Engineer: The target is an ArnR1-like winged helix-turn-helix domain-containing protein from Pyrobaculum: MIDVKDLASRITVADVAVLAVLFAYGGELAEGDLLYHVSKLGYDAELRYLWELKLVEFDAGYWRLTRRGVELLEAVDDVMKLFDRAKIRERIKAKK

The starting nanobody, numbered sequentially along its chain, is: QVQLQESGGGLVQAGGSLRLSCAASGRTRYTNGMGWFRQAPGKEREFVAAIRWSDGITKYVDSVKGRFTISRDNSKNTVYLEMNSLKPEDTAVYYCGALFRASLGRRAMESVLYWGQGTQVTVSS

Analyst: The complexes are modelled, so every structure and binding outcome here is a prediction rather than a measurement.

Engineer: What happens with F100W, S103T and Y114F together, all in the binder's CDR3?

Analyst: Affinity is expected to stay about the same, so the starting design remains the current lead. W100 covers the same target patch as phenylalanine, L65, T66, R67 and V70, and adds a hydrogen bond to the L65 backbone. T103 gains a hydrogen bond to the target's E28, while F114, lacking a hydroxyl, gives up the one to E74. These gains and losses may cancel.

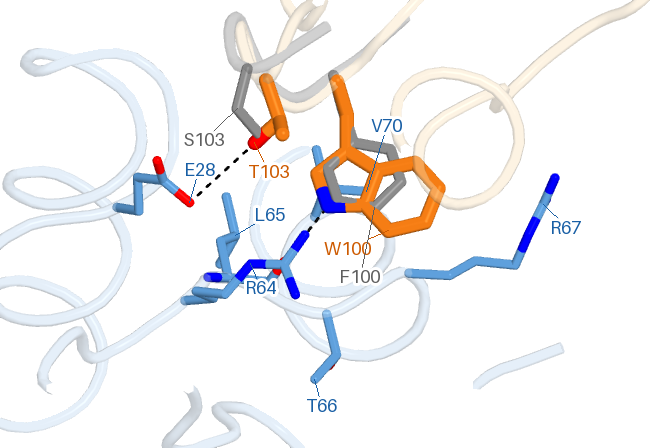
F100W and S103T near the target's E28, L65, R67 and V70, with old side chains gray, new ones orange and target residues blue. Dashes in these pictures mark polar contacts in a single prediction; the text follows the consensus of the predictions, so the two can differ.

Engineer: How about N32Y alone, in CDR1?

Analyst: That swap is expected to enhance affinity, and the mutant becomes the current lead. Asparagine only rests against the target's F23. Tyrosine lies against both F23 and G26 and hydrogen bonds to the backbone of F23, A24 and G26, where a helix gives way to a loop. Its length probably lets the ring cover the surface while the hydroxyl reaches exposed backbone groups. Some other contacts shift too, with the binder's R107 gaining a salt bridge to the target's D59.

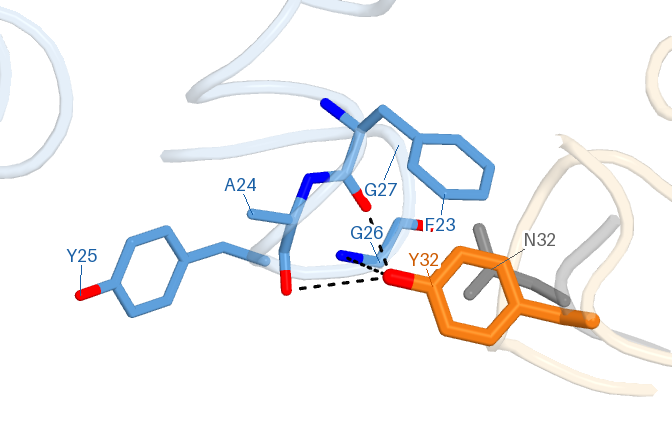
N32Y beside target residues F23, A24 and G26.

Engineer: And if R29Y in CDR1 is paired with R107Y in CDR3?

Analyst: The pair is expected to reduce affinity sharply, and it is not kept. In the current lead, R29 forms a salt bridge with the target's D77, and R107 forms one with D59 while lying against the similarly charged R64. Neutral tyrosines cannot make those bridges, which may matter. However, the mutant has no reliable modelled placement, so I can't describe new contacts or single out either swap.

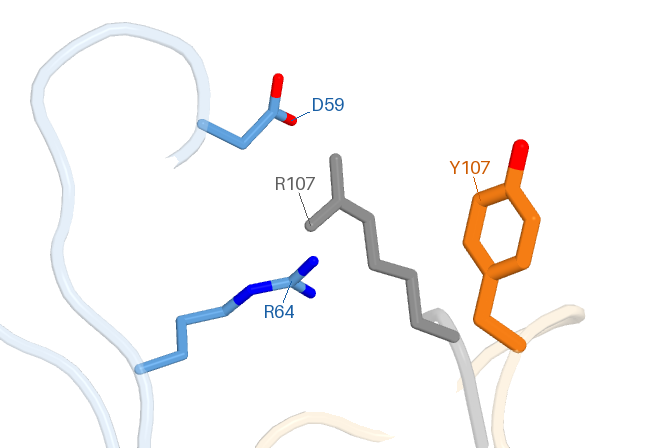
R107Y with the target's D59 and R64.

Engineer: What about R29Y with the CDR3 swaps R101S and S103N?

Analyst: A large reduction in affinity is expected, leaving the current lead in place. Y29 gives up the bridge to the target's D77 and only grazes F23. R101 has a salt bridge to the target's E57 and a hydrogen bond to the L65 backbone, though it crowds the positive R64. Serine exchanges all that for a hydrogen bond to the G26 backbone, and N103 gains one to E28. The new bonds may not repay the lost charge pairs, but the swaps can't be separated.

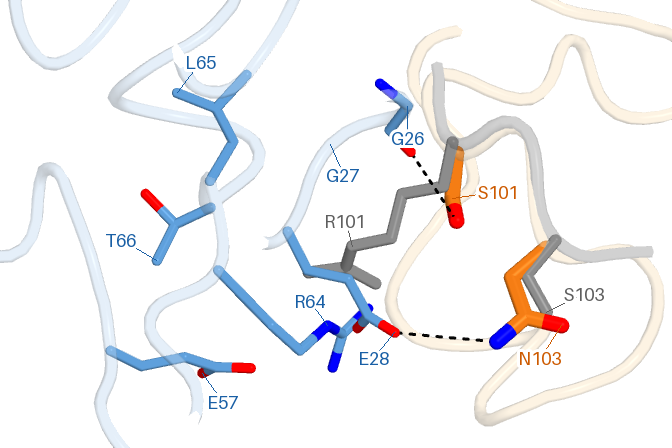
R101S and S103N among target residues G26, E28, E57, R64 and L65.

Engineer: Suppose R101S, R107Y and Y114N go in together.

Analyst: This mutant is expected to enhance affinity, and all three swaps carry forward. S101 again bonds to the target's G26 backbone. Y107 hydrogen bonds to D59 and lies against R64, so neither position now puts a positive charge beside that target arginine. N114 loses the bond to E74 and only brushes R67, while the binder's R27 settles against E74 and bridges to D78.

Relief of repulsion is a plausible contributor, though no swap can take sole credit. R101S and R107Y each appeared in a mutant that fared poorly, so their company evidently matters.

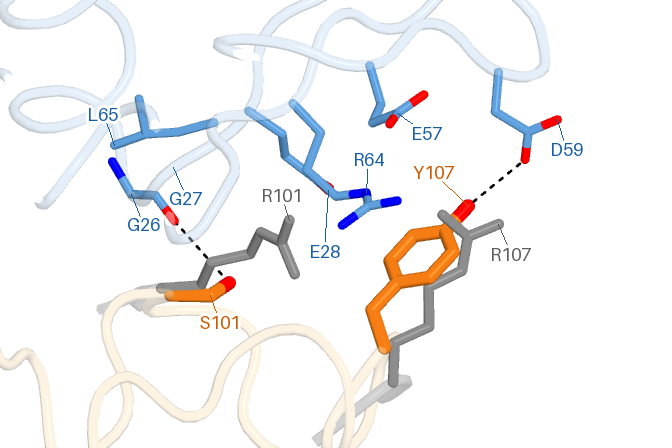
R101S and R107Y near the target's G26, E57, D59 and R64.

Engineer: On that background, what do R29Y and the CDR3 swap A108I do?

Analyst: They are expected to enhance affinity, making this the current lead. Y29 exchanges the salt bridge with the target's D77 for contact with the F23 ring, a natural partner for an aromatic side chain. Position 108 makes no consistent target contact as either alanine or isoleucine, so any effect there is presumably indirect. The binder's R106 gains a bridge to D59 and Y107 settles against that aspartate, while the binder's E110 loses its bridge to R64.

R29Y fared badly in earlier combinations, so its value may depend on the surrounding loops, or A108I may be doing the work.

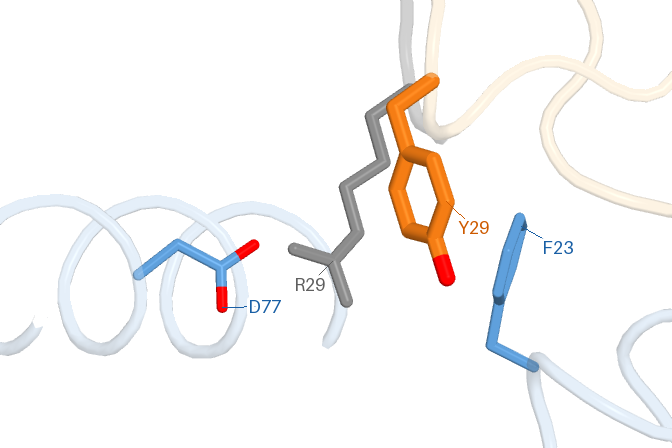
R29Y with target residues F23 and D77.

Engineer: What is the prediction for Y32R with Y107G?

Analyst: Affinity is expected to fall steeply, so both tyrosines stay. R32 still lies against the target's F23 and G26 and bonds to the F23 backbone, but the bonds to A24 and G26 are gone. Glycine has no side chain to replace Y107 against D59 and R64. The mutant thins out both the CDR1 and CDR3 contacts, and either loss could be responsible.

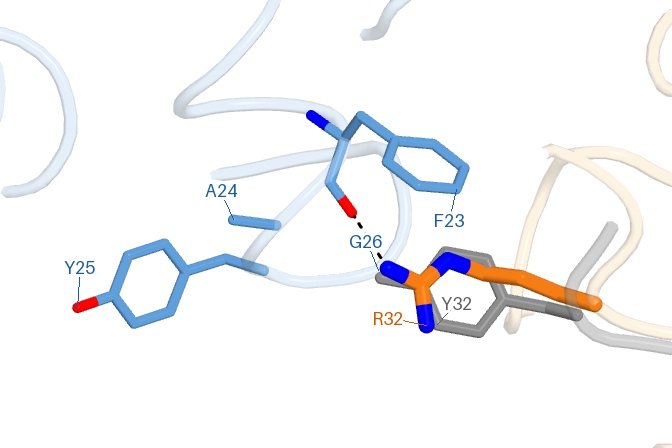
Y32R beside the target's F23, A24 and G26.

Engineer: What does Y30M do by itself in CDR1?

Analyst: It is expected to reduce affinity and is set aside. Y30 spans the target's F23 and the helix residues V70, L73, E74 and D77, with a hydrogen bond to D77. Methionine keeps F23, L73 and E74 but loses V70 and D77. The binder's Y29 leaves F23 to bond with D77, and R27 gains bridges to E74 and D77, apparently without making up the difference. This partly greasy, partly acidic patch seems to suit a broad ring with a polar tip.

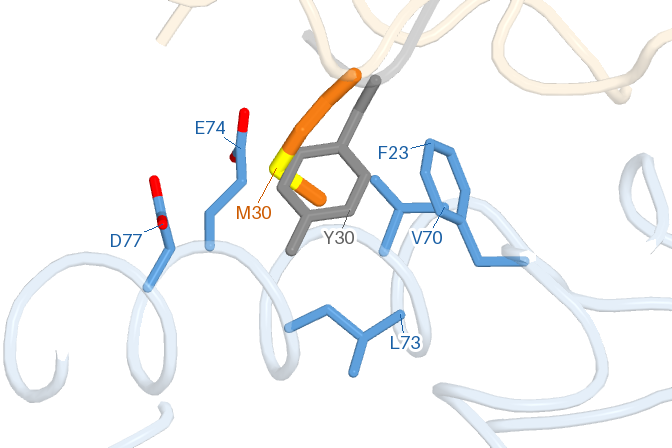
Y30M against target residues F23, V70, L73, E74 and D77.

Engineer: How do the conservative swaps Y29F and E110D fare?

Analyst: Reduced affinity is expected, and the current lead stands. F29 rests on the target's F23 just as tyrosine does, and CDR3 position 110 only skims R64 with either acidic side chain. The mutant loses a hydroxyl and shortens a side chain, but the contacts don't explain the drop.

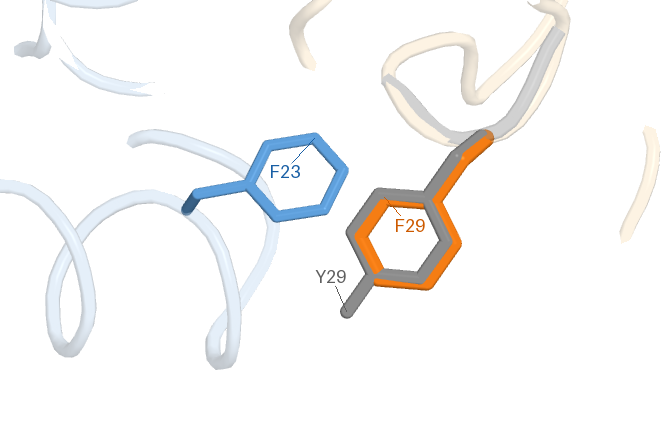
Y29F next to the target's F23.

Engineer: And F100Y, which adds only a hydroxyl?

Analyst: That is expected to reduce affinity greatly, so phenylalanine stays. Y100 keeps contact with the target's T66, R67 and V70 and gains a hydrogen bond to the R67 backbone, but it loses L65. The hydroxyl may pull the ring out of its seat or be costly to bury. Size alone is an unlikely reason, since the earlier mutant containing tryptophan kept L65 and held level, albeit with other swaps and on another background.

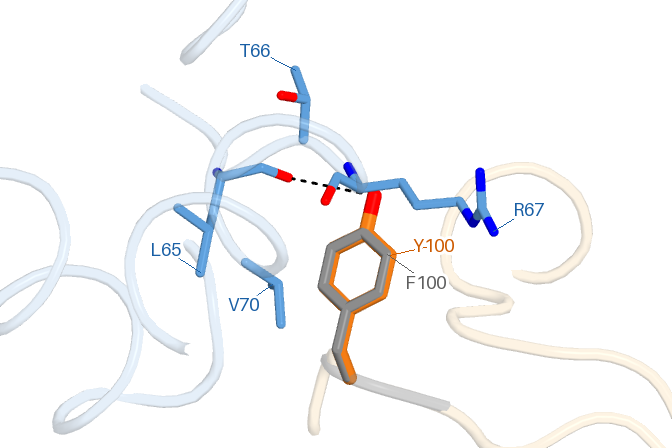
F100Y with target residues L65, T66, R67 and V70.

Engineer: What comes of S103D, Y107I and V112I, all in CDR3?

Analyst: The expected result is a large reduction in affinity, and none is retained. The model finds no dependable pose, so I can only reason from the current lead. There, S103 sits at the fringe of the target's G26 and E28, and V112 just brushes R67. Aspartate could repel E28, and isoleucine cannot reproduce Y107's hydrogen bond to D59, but both explanations are tentative.

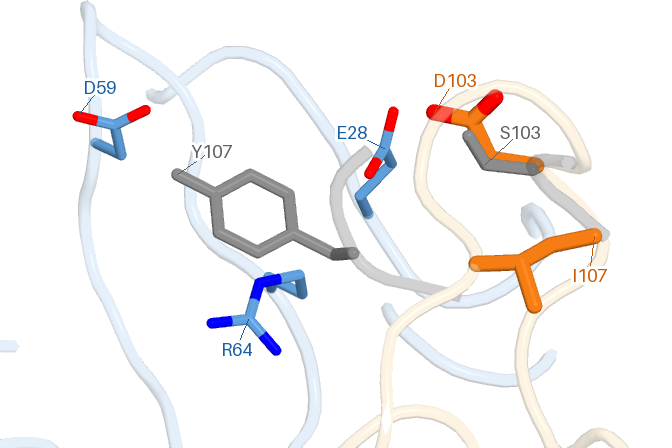
Y107I and S103D near the target's E28, D59 and R64, with the mutant laid onto the earlier design's pose.

Engineer: How about Y29I and Y107D, along with L113F in CDR3?

Analyst: This combination is expected to reduce affinity severely and is dropped. Its placement is too uncertain to read new contacts. It removes the rings that meet the target's F23 and R64, and could put a negative charge near D59. It also enlarges L113, whose side chain rests on the target's V70 while its backbone bonds to R67. Any of these might disturb the fit.

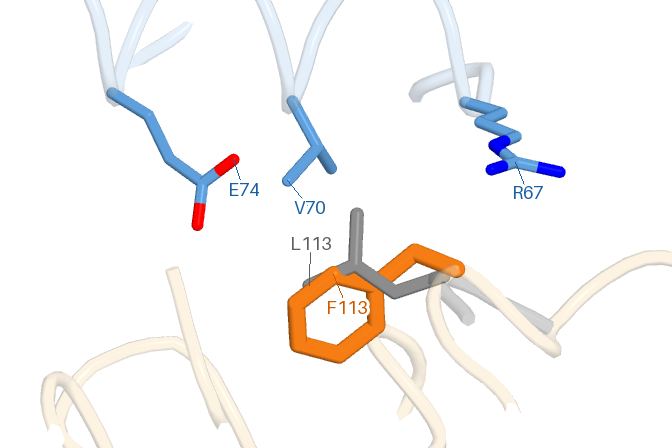
L113F near target residues R67, V70 and E74.

Engineer: What if Y107S is the only swap?

Analyst: Affinity is expected to drop steeply, so Y107 remains. Serine has a hydroxyl too, but it makes no bond to the target's D59 and hardly reaches R64. The binder's E110 also ends up near the target's E57, bringing negative charges together. This swap isolates position 107 and suggests that reach and a broad contact surface matter on these target strands.

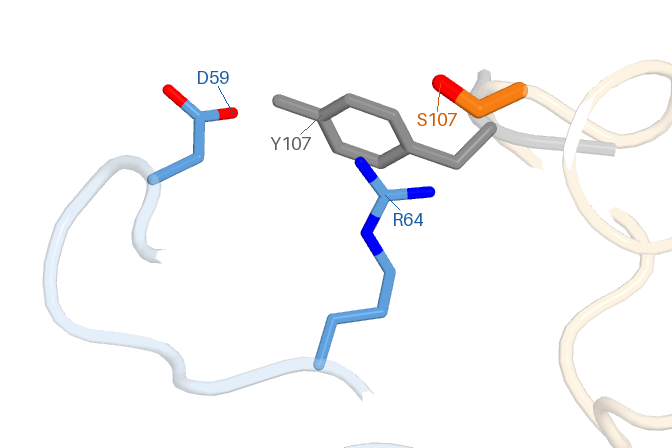
Y107S with the target's D59 and R64.

Engineer: What do R27T and T31Y do in CDR1?

Analyst: They are expected to reduce affinity substantially, and the current lead is unchanged. R27 lies along the target's E74, bonds to its backbone and bridges to D78. Threonine lacks both the length and the charge that suit this acidic stretch of helix. T31 only grazes F23, and tyrosine might crowd that spot. With no trustworthy pose for the mutant, neither cause is established.

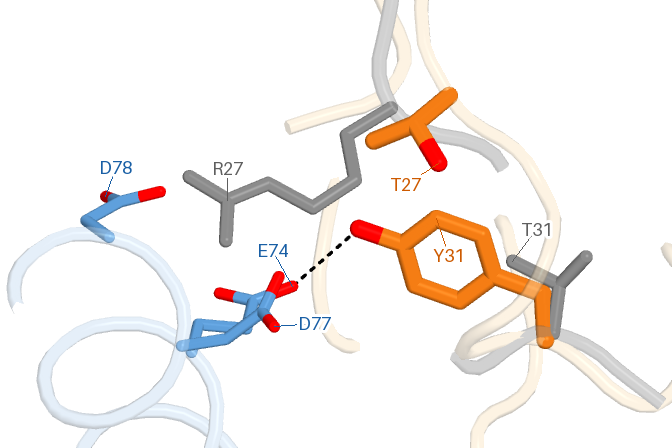
R27T and T31Y near target residues E74, D77 and D78.

Engineer: And R106Q alone, in CDR3?

Analyst: Affinity is expected to be essentially unchanged, and the current lead keeps its arginine. Glutamine loses the salt bridge to the target's D59 and makes only glancing contact there. The bridge therefore seems dispensable, perhaps because water competes for it or because the binder's Y107 already engages D59.

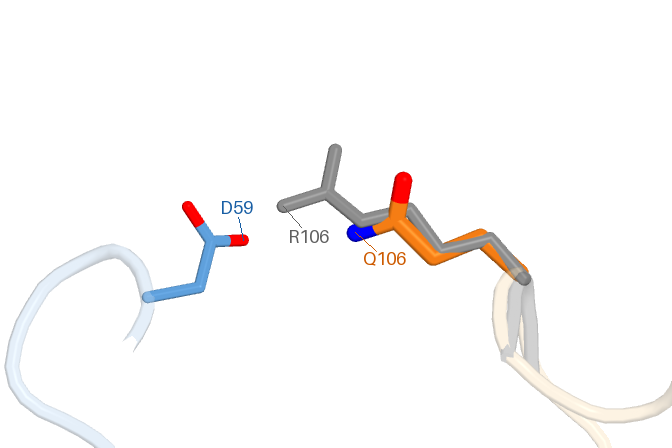
R106Q beside the target's D59.

Engineer: How does Y32R fare with Y107N and V112T?

Analyst: A large reduction in affinity is expected, so these are left behind. R32 again keeps contact with the target's F23 and G26 while losing the backbone bonds to A24 and G26. N107 loses D59 and scarcely meets R64, and T112 brushes R67 as valine does. The binder's E110 again approaches the target's E57. The resemblance to Y107S suggests that shortening position 107 contributes.

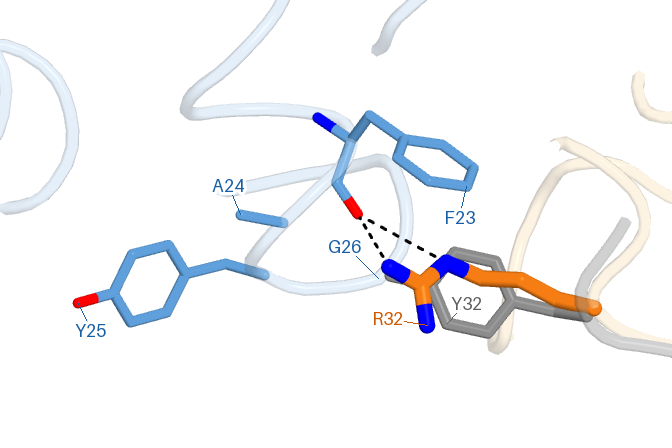
Y32R with target residues F23, A24 and G26.

Engineer: What about Y30L, Y32K and F100L together?

Analyst: Affinity is expected to be greatly reduced, and the mutant is not adopted. It has no convincing modelled pose. It strips out the rings that cover the target's F23, the G26 loop and the surface from L65 to V70. Leucine and lysine probably cannot reproduce those flat contacts or the tyrosines' hydrogen bonds, though each swap's share is unknown.

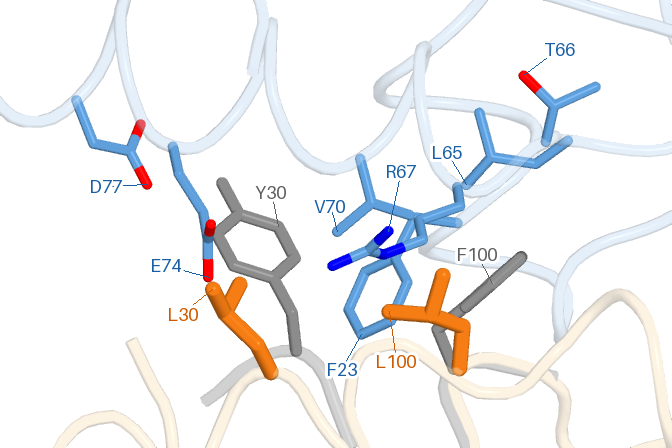
F100L and Y30L near the target's F23, L65, V70 and D77, with the mutant laid onto the earlier design's pose.

Engineer: And Y32S by itself?

Analyst: It is expected to reduce affinity, so tyrosine stays. Serine only just reaches the target's F23, losing the contact with G26 and the backbone bonds to F23, A24 and G26. Together with N32Y, this suggests that a small polar side chain is too short to do the job here.

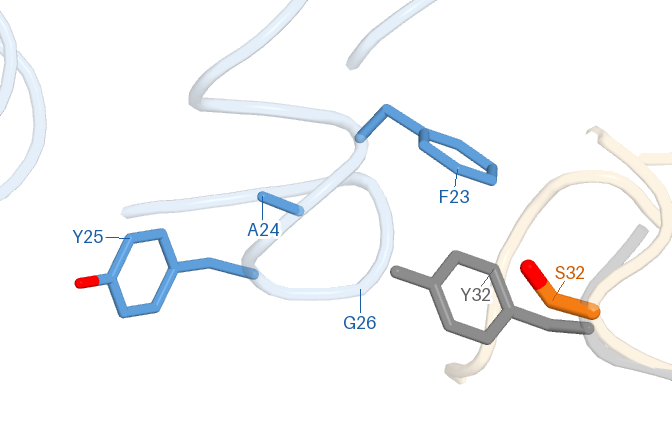
Y32S beside the target's F23, A24 and G26.

Engineer: Which design comes out best overall?

Analyst: The current lead, carrying R29Y, N32Y, R101S, R107Y, A108I and Y114N. It is expected to have much higher affinity than the start, and its interface is modelled with confidence. Its sequence is: QVQLQESGGGLVQAGGSLRLSCAASGRTYYTYGMGWFRQAPGKEREFVAAIRWSDGITKYVDSVKGRFTISRDNSKNTVYLEMNSLKPEDTAVYYCGALFSASLGRYIMESVLNWGQGTQVTVSS

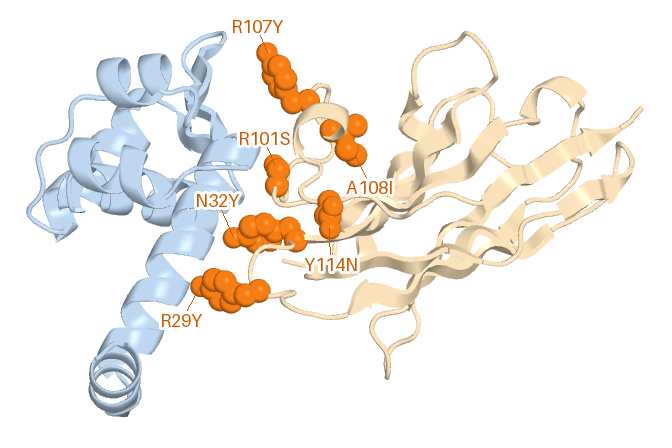
The whole final complex, with the target pale blue, the binder pale orange and side chains that differ from the start as orange spheres.

Engineer: What does this target want from a binder?

Analyst: The predictions favor aromatic side chains at the binder's positions 30, 32, 100 and 107, each supported by a single swap. Y30 spans the target's F23 and the helix from V70 to D77. Y32 covers F23 and bonds to the backbone around G26. F100 sits on L65 through R67 and V70, and Y107 reaches D59 while lying against R64.

Around them, with less direct evidence, the favored design places R27 by the target's acidic E74 and D78, Y29 on F23, the small S101 and A102 against G26, and L113 on V70. The charge at binder position 106 appears optional.

The predictions argue against shortening the binder's 32 or 107, replacing the ring at 30, or adding a hydroxyl to F100. More tentatively, they discourage positive charge beside the target's R64 and negative charge near its E28, E57 or D59. They also favor judging each swap in context, since the same one can appear in both weaker and stronger predicted binders.